# Side-chain swaps in a minibinder against a Mucilaginibacter CBM-cenC protein

The target was a CBM-cenC domain-containing protein from Mucilaginibacter, possibly represented here by just one domain.

Target sequence: MKVYSSIACMLLLLLAAGKVQAQKNLITNGGFEDEMYGWNDGGVKLTPWDVKTGKNSCAIIATNAANWLGIDQLVVIPKKVGKLEVSAWLKTINVVKGKDDWNGAVFSVEFLDKADKKVGEGINIVTLTGDHSWELASKEALIPAGAVRFKLLMAMGYATGTFLIDDVAVKAIMSDPVTKN

Starting binder, 69 residues: MTEREKLRAEAREELKKYLENLESNPNLDDEQIKIQVKILIQQQDDPEYAEVMKEYYEEYKEEKKKEEQ

This is the structural model for those sequences.
Amino acid sequence: MKVYSSIACMLLLLLAAGKVQAQKNLITNGGFEDEMYGWNDGGVKLTPWDVKTGKNSCAIIATNAANWLGIDQLVVIPKKVGKLEVSAWLKTINVVKGKDDWNGAVFSVEFLDKADKKVGEGINIVTLTGDHSWELASKEALIPAGAVRFKLLMAMGYATGTFLIDDVAVKAIMSDPVTKN
Amino acid sequence: MTEREKLRAEAREELKKYLENLESNPNLDDEQIKIQVKILIQQQDDPEYAEVMKEYYEEYKEEKKKEEQ
């Protein structure tokens, strides 16, 4: 029945839209509208002069490549979560890396067990160099067995330049139930 | 060199290097460079360090204006 096909398609679209809007952001203050509340930082500050949304973005500026400077959050993983959807709006200006390929404006996640030891590989969402206008960076990360917390890390790693960050989000994606065979 | 003299030299050198990197970028205009300098200065915790950067930036702008005449 052609009418039933059309109705099923519309119902799927409505369900997908509803699920996305209902997902809670596991990151506290991901929009940086409440100062640096919720973030572990190394003296990194907000700016009102180059912003993706709201009043502020987070600006990490490094003028020499000898150091690492960034922000992180350590967050408890909710039960029955199989994956994380990790995203942020990012901008870079004149990011020049040091000698190693992993140097740059880094956006990554690490997974930790009950003893706060790294478990699994983690995920590098992106490492940027050069100039990038405001762009959305997003990846899904599988949660390894034994992980109870994740650490979201955003840093200028042994690079010079400007790394601007806004609208940081981590959303839980529930595991599908295992069905018979 | 005194502590104050060291601080002033460091602040001027930091902004000088930052400006040189920004100026070498053909995709940045003067307004974009100005915004990035404001952000760098805003991030300084030491008010004297920030003030020395502001002084150097004014010197830089005056020198640039003379070169365009």

The site combined the target's strand residues A59, I61, I93, T162 and L164 with its loop residues K45, T47, W49, T63, N94, D131 and T160. The binder met it with two helices and nearby loops. Every structure and binding effect described here was computed, and none was measured.

All swaps were in the binder. Each variant was built on and compared with the best design so far, called the incumbent.

## 1. Position 18

The first swap was Y to F at position 18, in helix 1. The tyrosine had rested against the target's I61 and T63 and hydrogen-bonded to its T162.

In this variant, the binder's predicted hold on the target was stronger, and it became the incumbent. F18 kept only the contact with I61. A hydroxyl must shed water to enter an interface, and this one's hydrogen bond may not have repaid that cost.

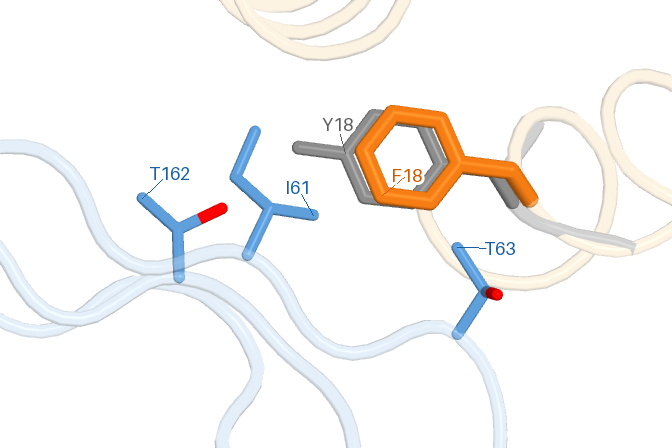
Y to F at position 18 near target I61, T63 and T162, with the old side chain gray, the new one orange and target residues blue. These views use one predicted model apiece and draw its polar contacts as dashes; the discussion ignores those that don't recur across predictions.

## 2. Position 25

The swap was N to F at position 25, a loop site where asparagine hydrogen-bonded to the target's N94 and D131.

Carrying it, the modelled complex appeared far less stable than the incumbent. No reliable binding pose emerged. Phenylalanine is bulky and lacks the amide's hydrogen-bonding groups, so it probably suited this polar spot poorly.

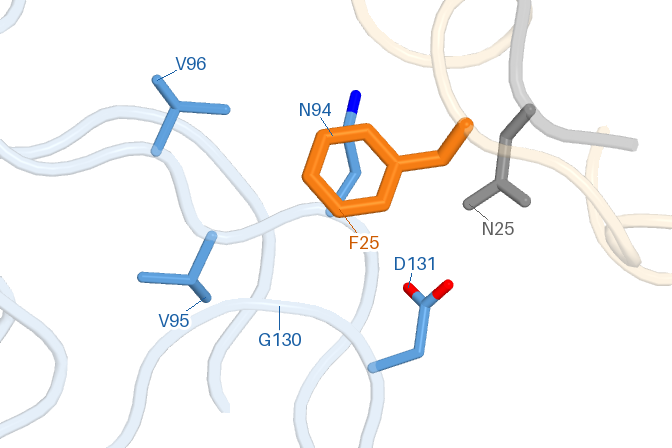
N to F at position 25, with target N94, G130 and D131.

## 3. Positions 18 and 40

This variant combined F to Y at position 18 with L to I at position 40, in helix 2. Both old residues touched the target's I61, and L40 also met its T63.

With these swaps applied, predicted binding went down. Y18 regained its original contacts, while I40 touched only the target's I61. The decline agreed with the earlier preference for phenylalanine, though isoleucine may have contributed.

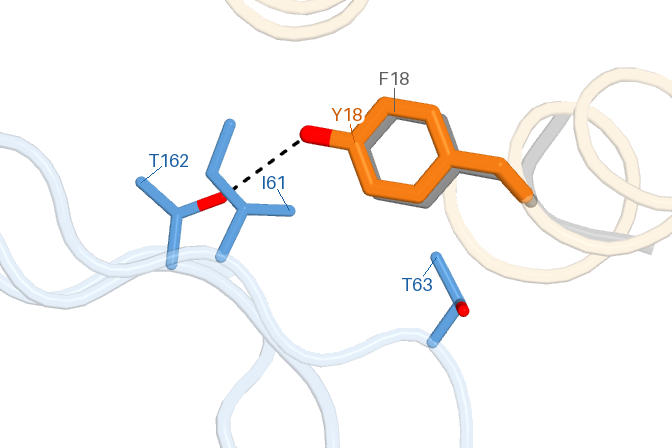
F to Y at position 18, with target I61, T63 and T162.

## 4. Positions 24 and 39

The swaps were S to A at position 24 and I to M at position 39. S24, in helix 1, had no lasting target contact; I39, in helix 2, leaned on the target's T47 and I61.

The binder's computed hold was stronger, and both swaps passed into the new incumbent. M39 lay against the target's T47 and W49, and the binder's Q43 moved its hydrogen bond from the backbone of target A59 to that of I61. Flexible methionine may have fitted the tryptophan better, while alanine, still without contacts, may have steadied its helix. Their contributions could not be separated.

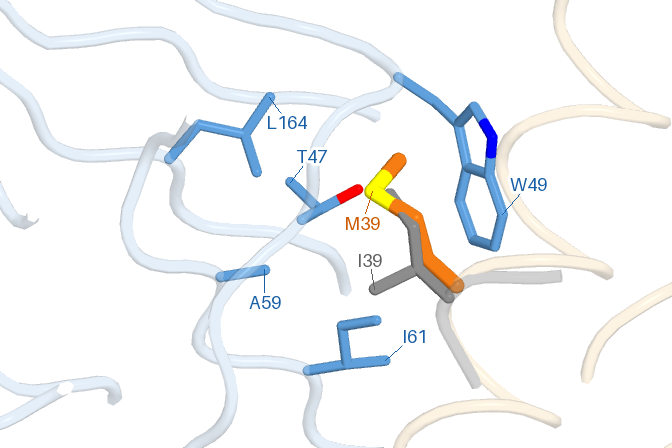
I to M at position 39, with target T47, W49 and I61.

## 5. Positions 14 and 28

This variant paired E to P at position 14 with L to E at position 28. E14, in helix 1, touched and hydrogen-bonded to the target's T63; the loop residue L28 rested on its I93.

The predicted complex appeared much less stable than the incumbent. P14 only grazed T63, and E28 still met I93 but brought a negative charge near the target's D131. Charge repulsion, proline's disruption of the helix, or both could have been responsible.

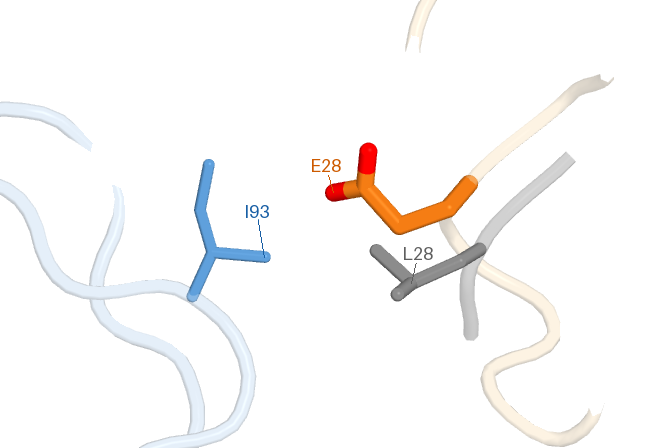
L to E at position 28, with target I93.

## 6. Position 25

The swap was N to T at position 25, replacing the amide that bridged the target's N94 and D131.

With threonine in place, predicted binding fell steeply. T25 touched and hydrogen-bonded to N94 but lost D131. Polarity alone seemed insufficient, perhaps because the shorter side chain could not span both partners.

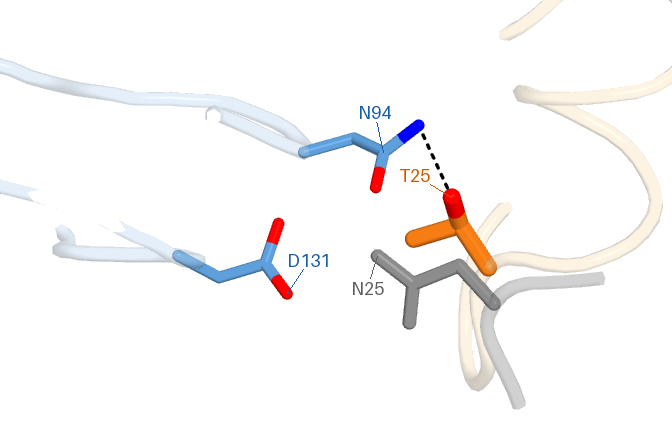
N to T at position 25, with target N94 and D131.

## 7. Positions 36 and 40

Helix 2 received Q to A at position 36 and L to P at position 40. Q36 had nestled against the target's I93 and T162, hydrogen-bonding to the latter, while L40 touched its T63.

The binder's predicted hold was far weaker, with no dependable pose. Alanine removed the glutamine's reach and amide, and proline probably distorted the helix; either might have sufficed.

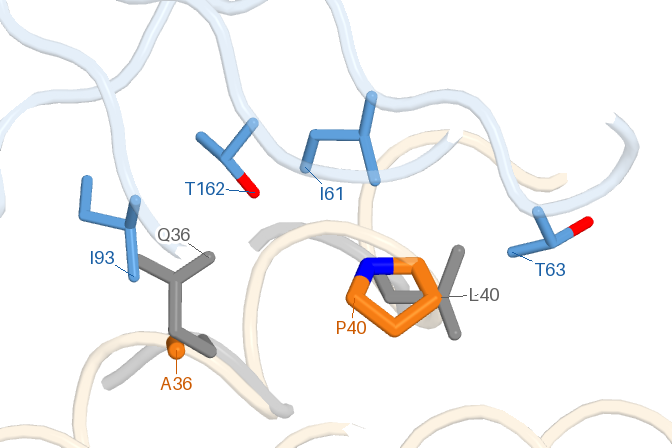
Q to A at position 36 and L to P at position 40, overlaid on the earlier design's pose, with target I61, T63, I93 and T162.

## 8. Positions 14 and 25

The swaps were E to Q at position 14 and N to R at position 25. The glutamate had hydrogen-bonded to the target's T63, and the asparagine to its N94 and D131.

Carrying both, the modelled complex appeared far less stable. Q14 kept the hydrogen bond but no longer packed against T63. R25 formed a salt bridge with D131 and touched N94 without hydrogen-bonding to it. Given the earlier results at position 25, losing asparagine's geometry was the likelier cause.

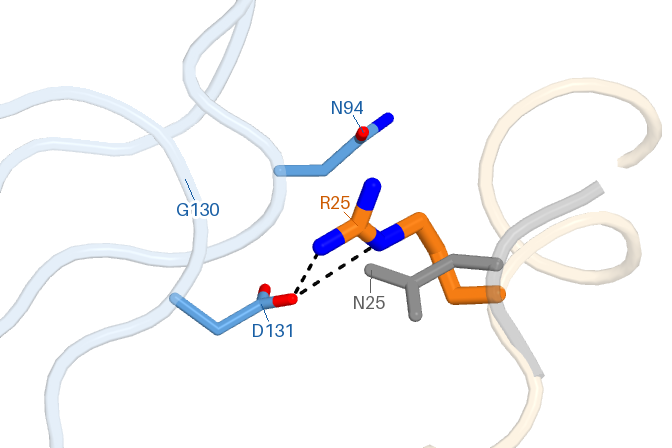
N to R at position 25, with target N94, G130 and D131.

## 9. Position 36

The swap was Q to F at position 36, where glutamine touched the target's I93 and hydrogen-bonded to its T162.

Predicted binding dropped sharply, and the binder's placement became uncertain. Although I93 is hydrophobic, a rigid ring may have crowded the site while forfeiting the bond to T162.

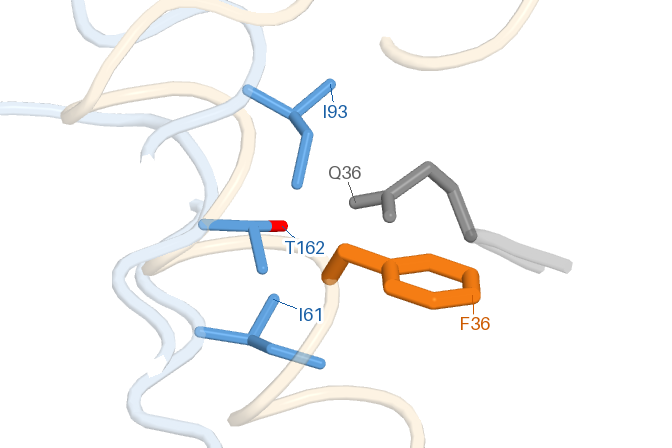
Q to F at position 36, overlaid on the earlier design's pose, with target I61, I93 and T162.

## 10. Positions 14 and 39

This variant joined E to Q at position 14 with M to R at position 39. E14 had engaged the target's T63, and M39 its T47 and W49.

The binder's computed hold was much weaker, and no trustworthy pose was found. Arginine plausibly forced a charge into a largely nonpolar patch, although it was not tested alone.

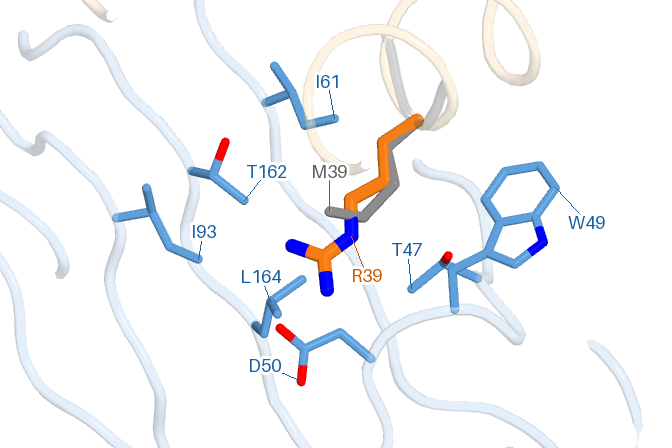
M to R at position 39, overlaid on the earlier design's pose, with target T47, W49, I61 and L164.

## 11. Position 25

The swap was N to L at position 25, again replacing the partner of the target's N94 and D131.

With leucine, the predicted complex appeared far less stable than the incumbent. L25 merely rested against N94. The binder's N21 also lost its backbone hydrogen bond to N94, and its L28 left the target's I93. Leucine resembles asparagine in size, which suggested that the amide's bonds had positioned this whole stretch.

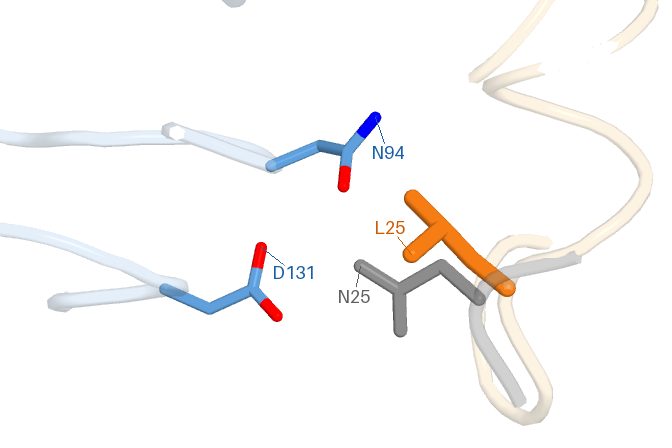
N to L at position 25, with target N94 and D131.

## 12. Positions 14 and 42

The swaps were E to Q at position 14, beside the target's T63, and Q to M at position 42, where helix 2 touched its W49.

Predicted binding stayed roughly flat, so the incumbent remained. Q14 preserved the glutamate's contacts, and M42 lay against the target's P48 and W49, while the binder's Q43 lost its bond to the target backbone. Unless opposing effects cancelled, Q14 was tolerated, pointing to the arginines as the main problem in variants 8 and 10.

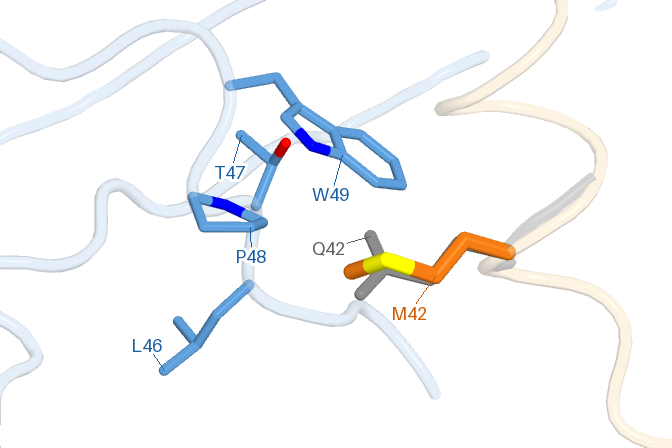
Q to M at position 42, with target P48 and W49.

## 13. Positions 21 and 42

This variant carried N to R at position 21 and Q to D at position 42. N21, in helix 1, hydrogen-bonded through its backbone to the target's N94; Q42 rested on its W49.

The binder's predicted hold was stronger, and this variant became the incumbent. R21 retained the backbone bond, added a hydrogen bond to the backbone of target T63 and lay against target T160. D42 hydrogen-bonded to W49, presumably at the ring NH. Arginine's reach and aspartate's ability to accept a hydrogen bond could each have helped, but neither was isolated.

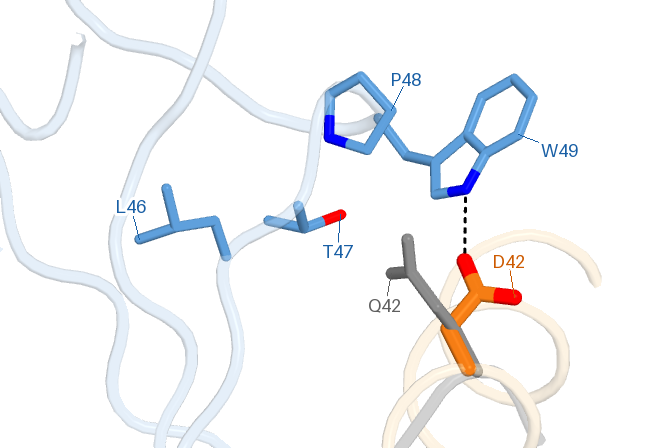
Q to D at position 42, with target T47, P48 and W49.

## 14. Positions 22 and 63

The swaps were L to M at position 22 and E to R at position 63. L22, in helix 1, just brushed the target's N94; the binder's E63, in helix 3, had no lasting contact.

The modelled complex appeared about as stable as the incumbent, which was retained. M22 settled against N94, and R63 remained unengaged. Extra nonpolar contact with a polar residue apparently offered little.

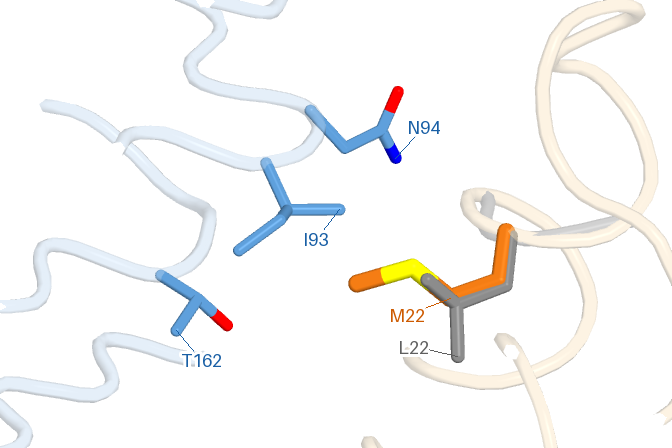
L to M at position 22, with target I93, N94 and T162.

## 15. Positions 54 and 63

Helix 3 received K to Q at position 54 and E to R at position 63. Neither old residue consistently touched the target.

Predicted binding stayed essentially level, and neither swap was kept. The new residues also made no lasting contact, which probably explained why changing their charges mattered so little.

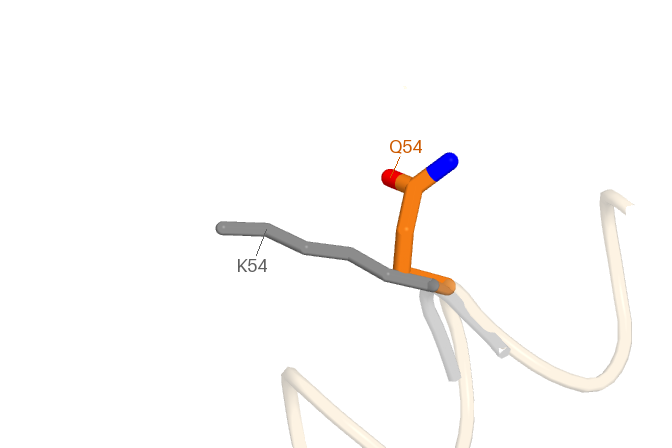
K to Q at position 54, with no target residue near enough to draw.

## 16. Positions 14 and 40

The swaps were E to A at position 14 and L to I at position 40. Both old residues touched the target's T63, and E14 hydrogen-bonded to it.

The binder's computed hold was weaker. A14 made no lasting contact, and I40 met the target's I61 instead. Leaving T63 less engaged was a plausible cause. Both variants containing I40 had declined, though each carried another swap.

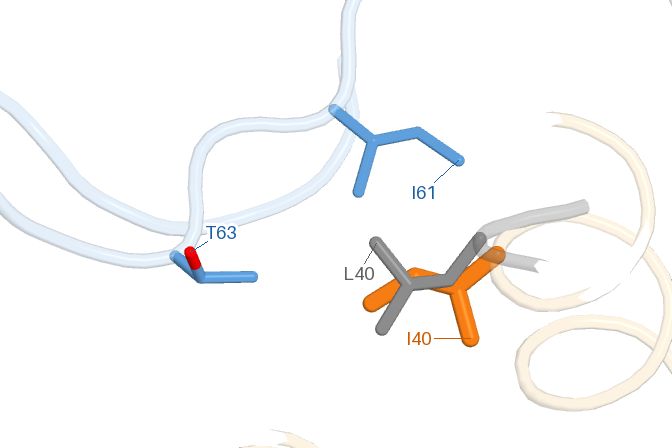
L to I at position 40, with target I61 and T63.

## 17. Positions 14 and 22

This variant paired E to R at position 14 with L to V at position 22. E14 had bonded to the target's T63, while L22 skimmed its N94.

The predicted complex appeared far less stable than the incumbent. Yet R14 kept the same contacts with T63, and V22 still skimmed N94. The contacts did not explain this loss.

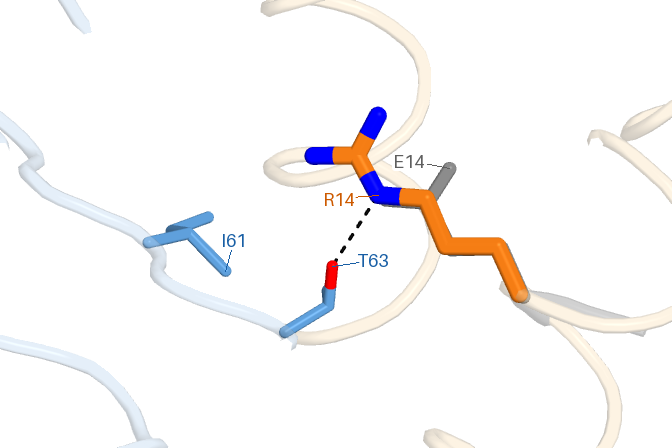
E to R at position 14, with target I61 and T63.

## 18. Positions 19 and 29

The swaps were L to I at position 19, in helix 1, and D to S at position 29, in a loop. Neither old residue had a persistent target contact.

Predicted binding stayed about flat, leaving the incumbent in place. Neither replacement engaged the target, and new contacts from the binder's M39 to target L164 and from its Q43 to the backbone of target K45 brought no evident benefit.

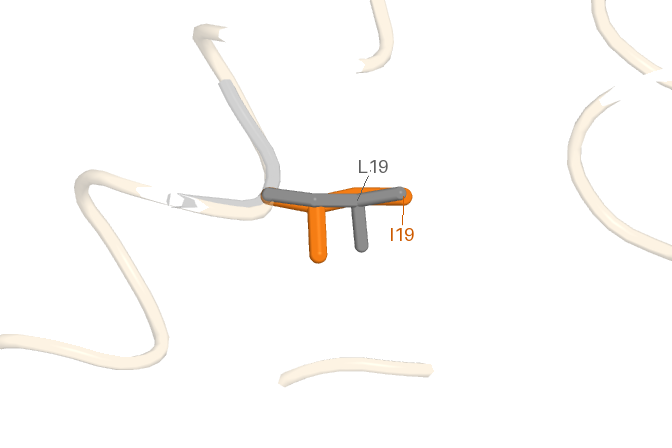
L to I at position 19, with no target residue near enough to draw.

## The resulting design

The best design was variant 13, with a confidently modelled interface and far better predicted binding than the start. It carried Y to F at position 18, N to R at position 21, S to A at position 24, I to M at position 39 and Q to D at position 42.

Final sequence: MTEREKLRAEAREELKKFLERLEANPNLDDEQIKIQVKMLIDQQDDPEYAEVMKEYYEEYKEEKKKEEQ

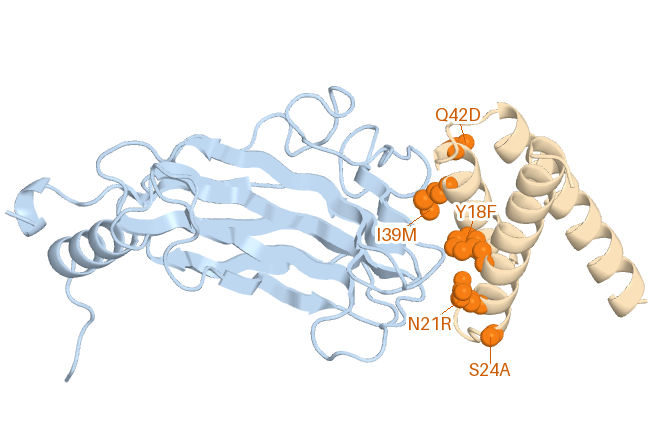
The whole final complex, with the target pale blue, the binder pale orange and side chains differing from the start as orange spheres.

## What this target wanted from a binder

The predictions favored precisely placed amides: binder N25 between the target's N94 and D131, and binder Q36 against its I93 and T162. Around them, they favored nonpolar binder residues, with F18 on target I61, L28 on I93, M39 on T47 and W49, and L40 on T63.

Binder position 14 appeared to suit glutamate or glutamine bonded to the target's T63. Binder R21, reaching the target backbone, and D42, bonded to W49, were favored as a pair. The binder's K38 against target W49, Q43 bonded to the target backbone and D45 paired with target K45 completed the modelled interface but were never varied.

The predictions disfavored every tested replacement at binder positions 25 and 36, and tyrosine at 18. Paired swaps also cautioned against proline in the contacting helices, glutamate at 28, arginine at 39, isoleucine at 40, and arginine at 14 with valine at 22. Variants that changed only residues outside the interface made little predicted difference.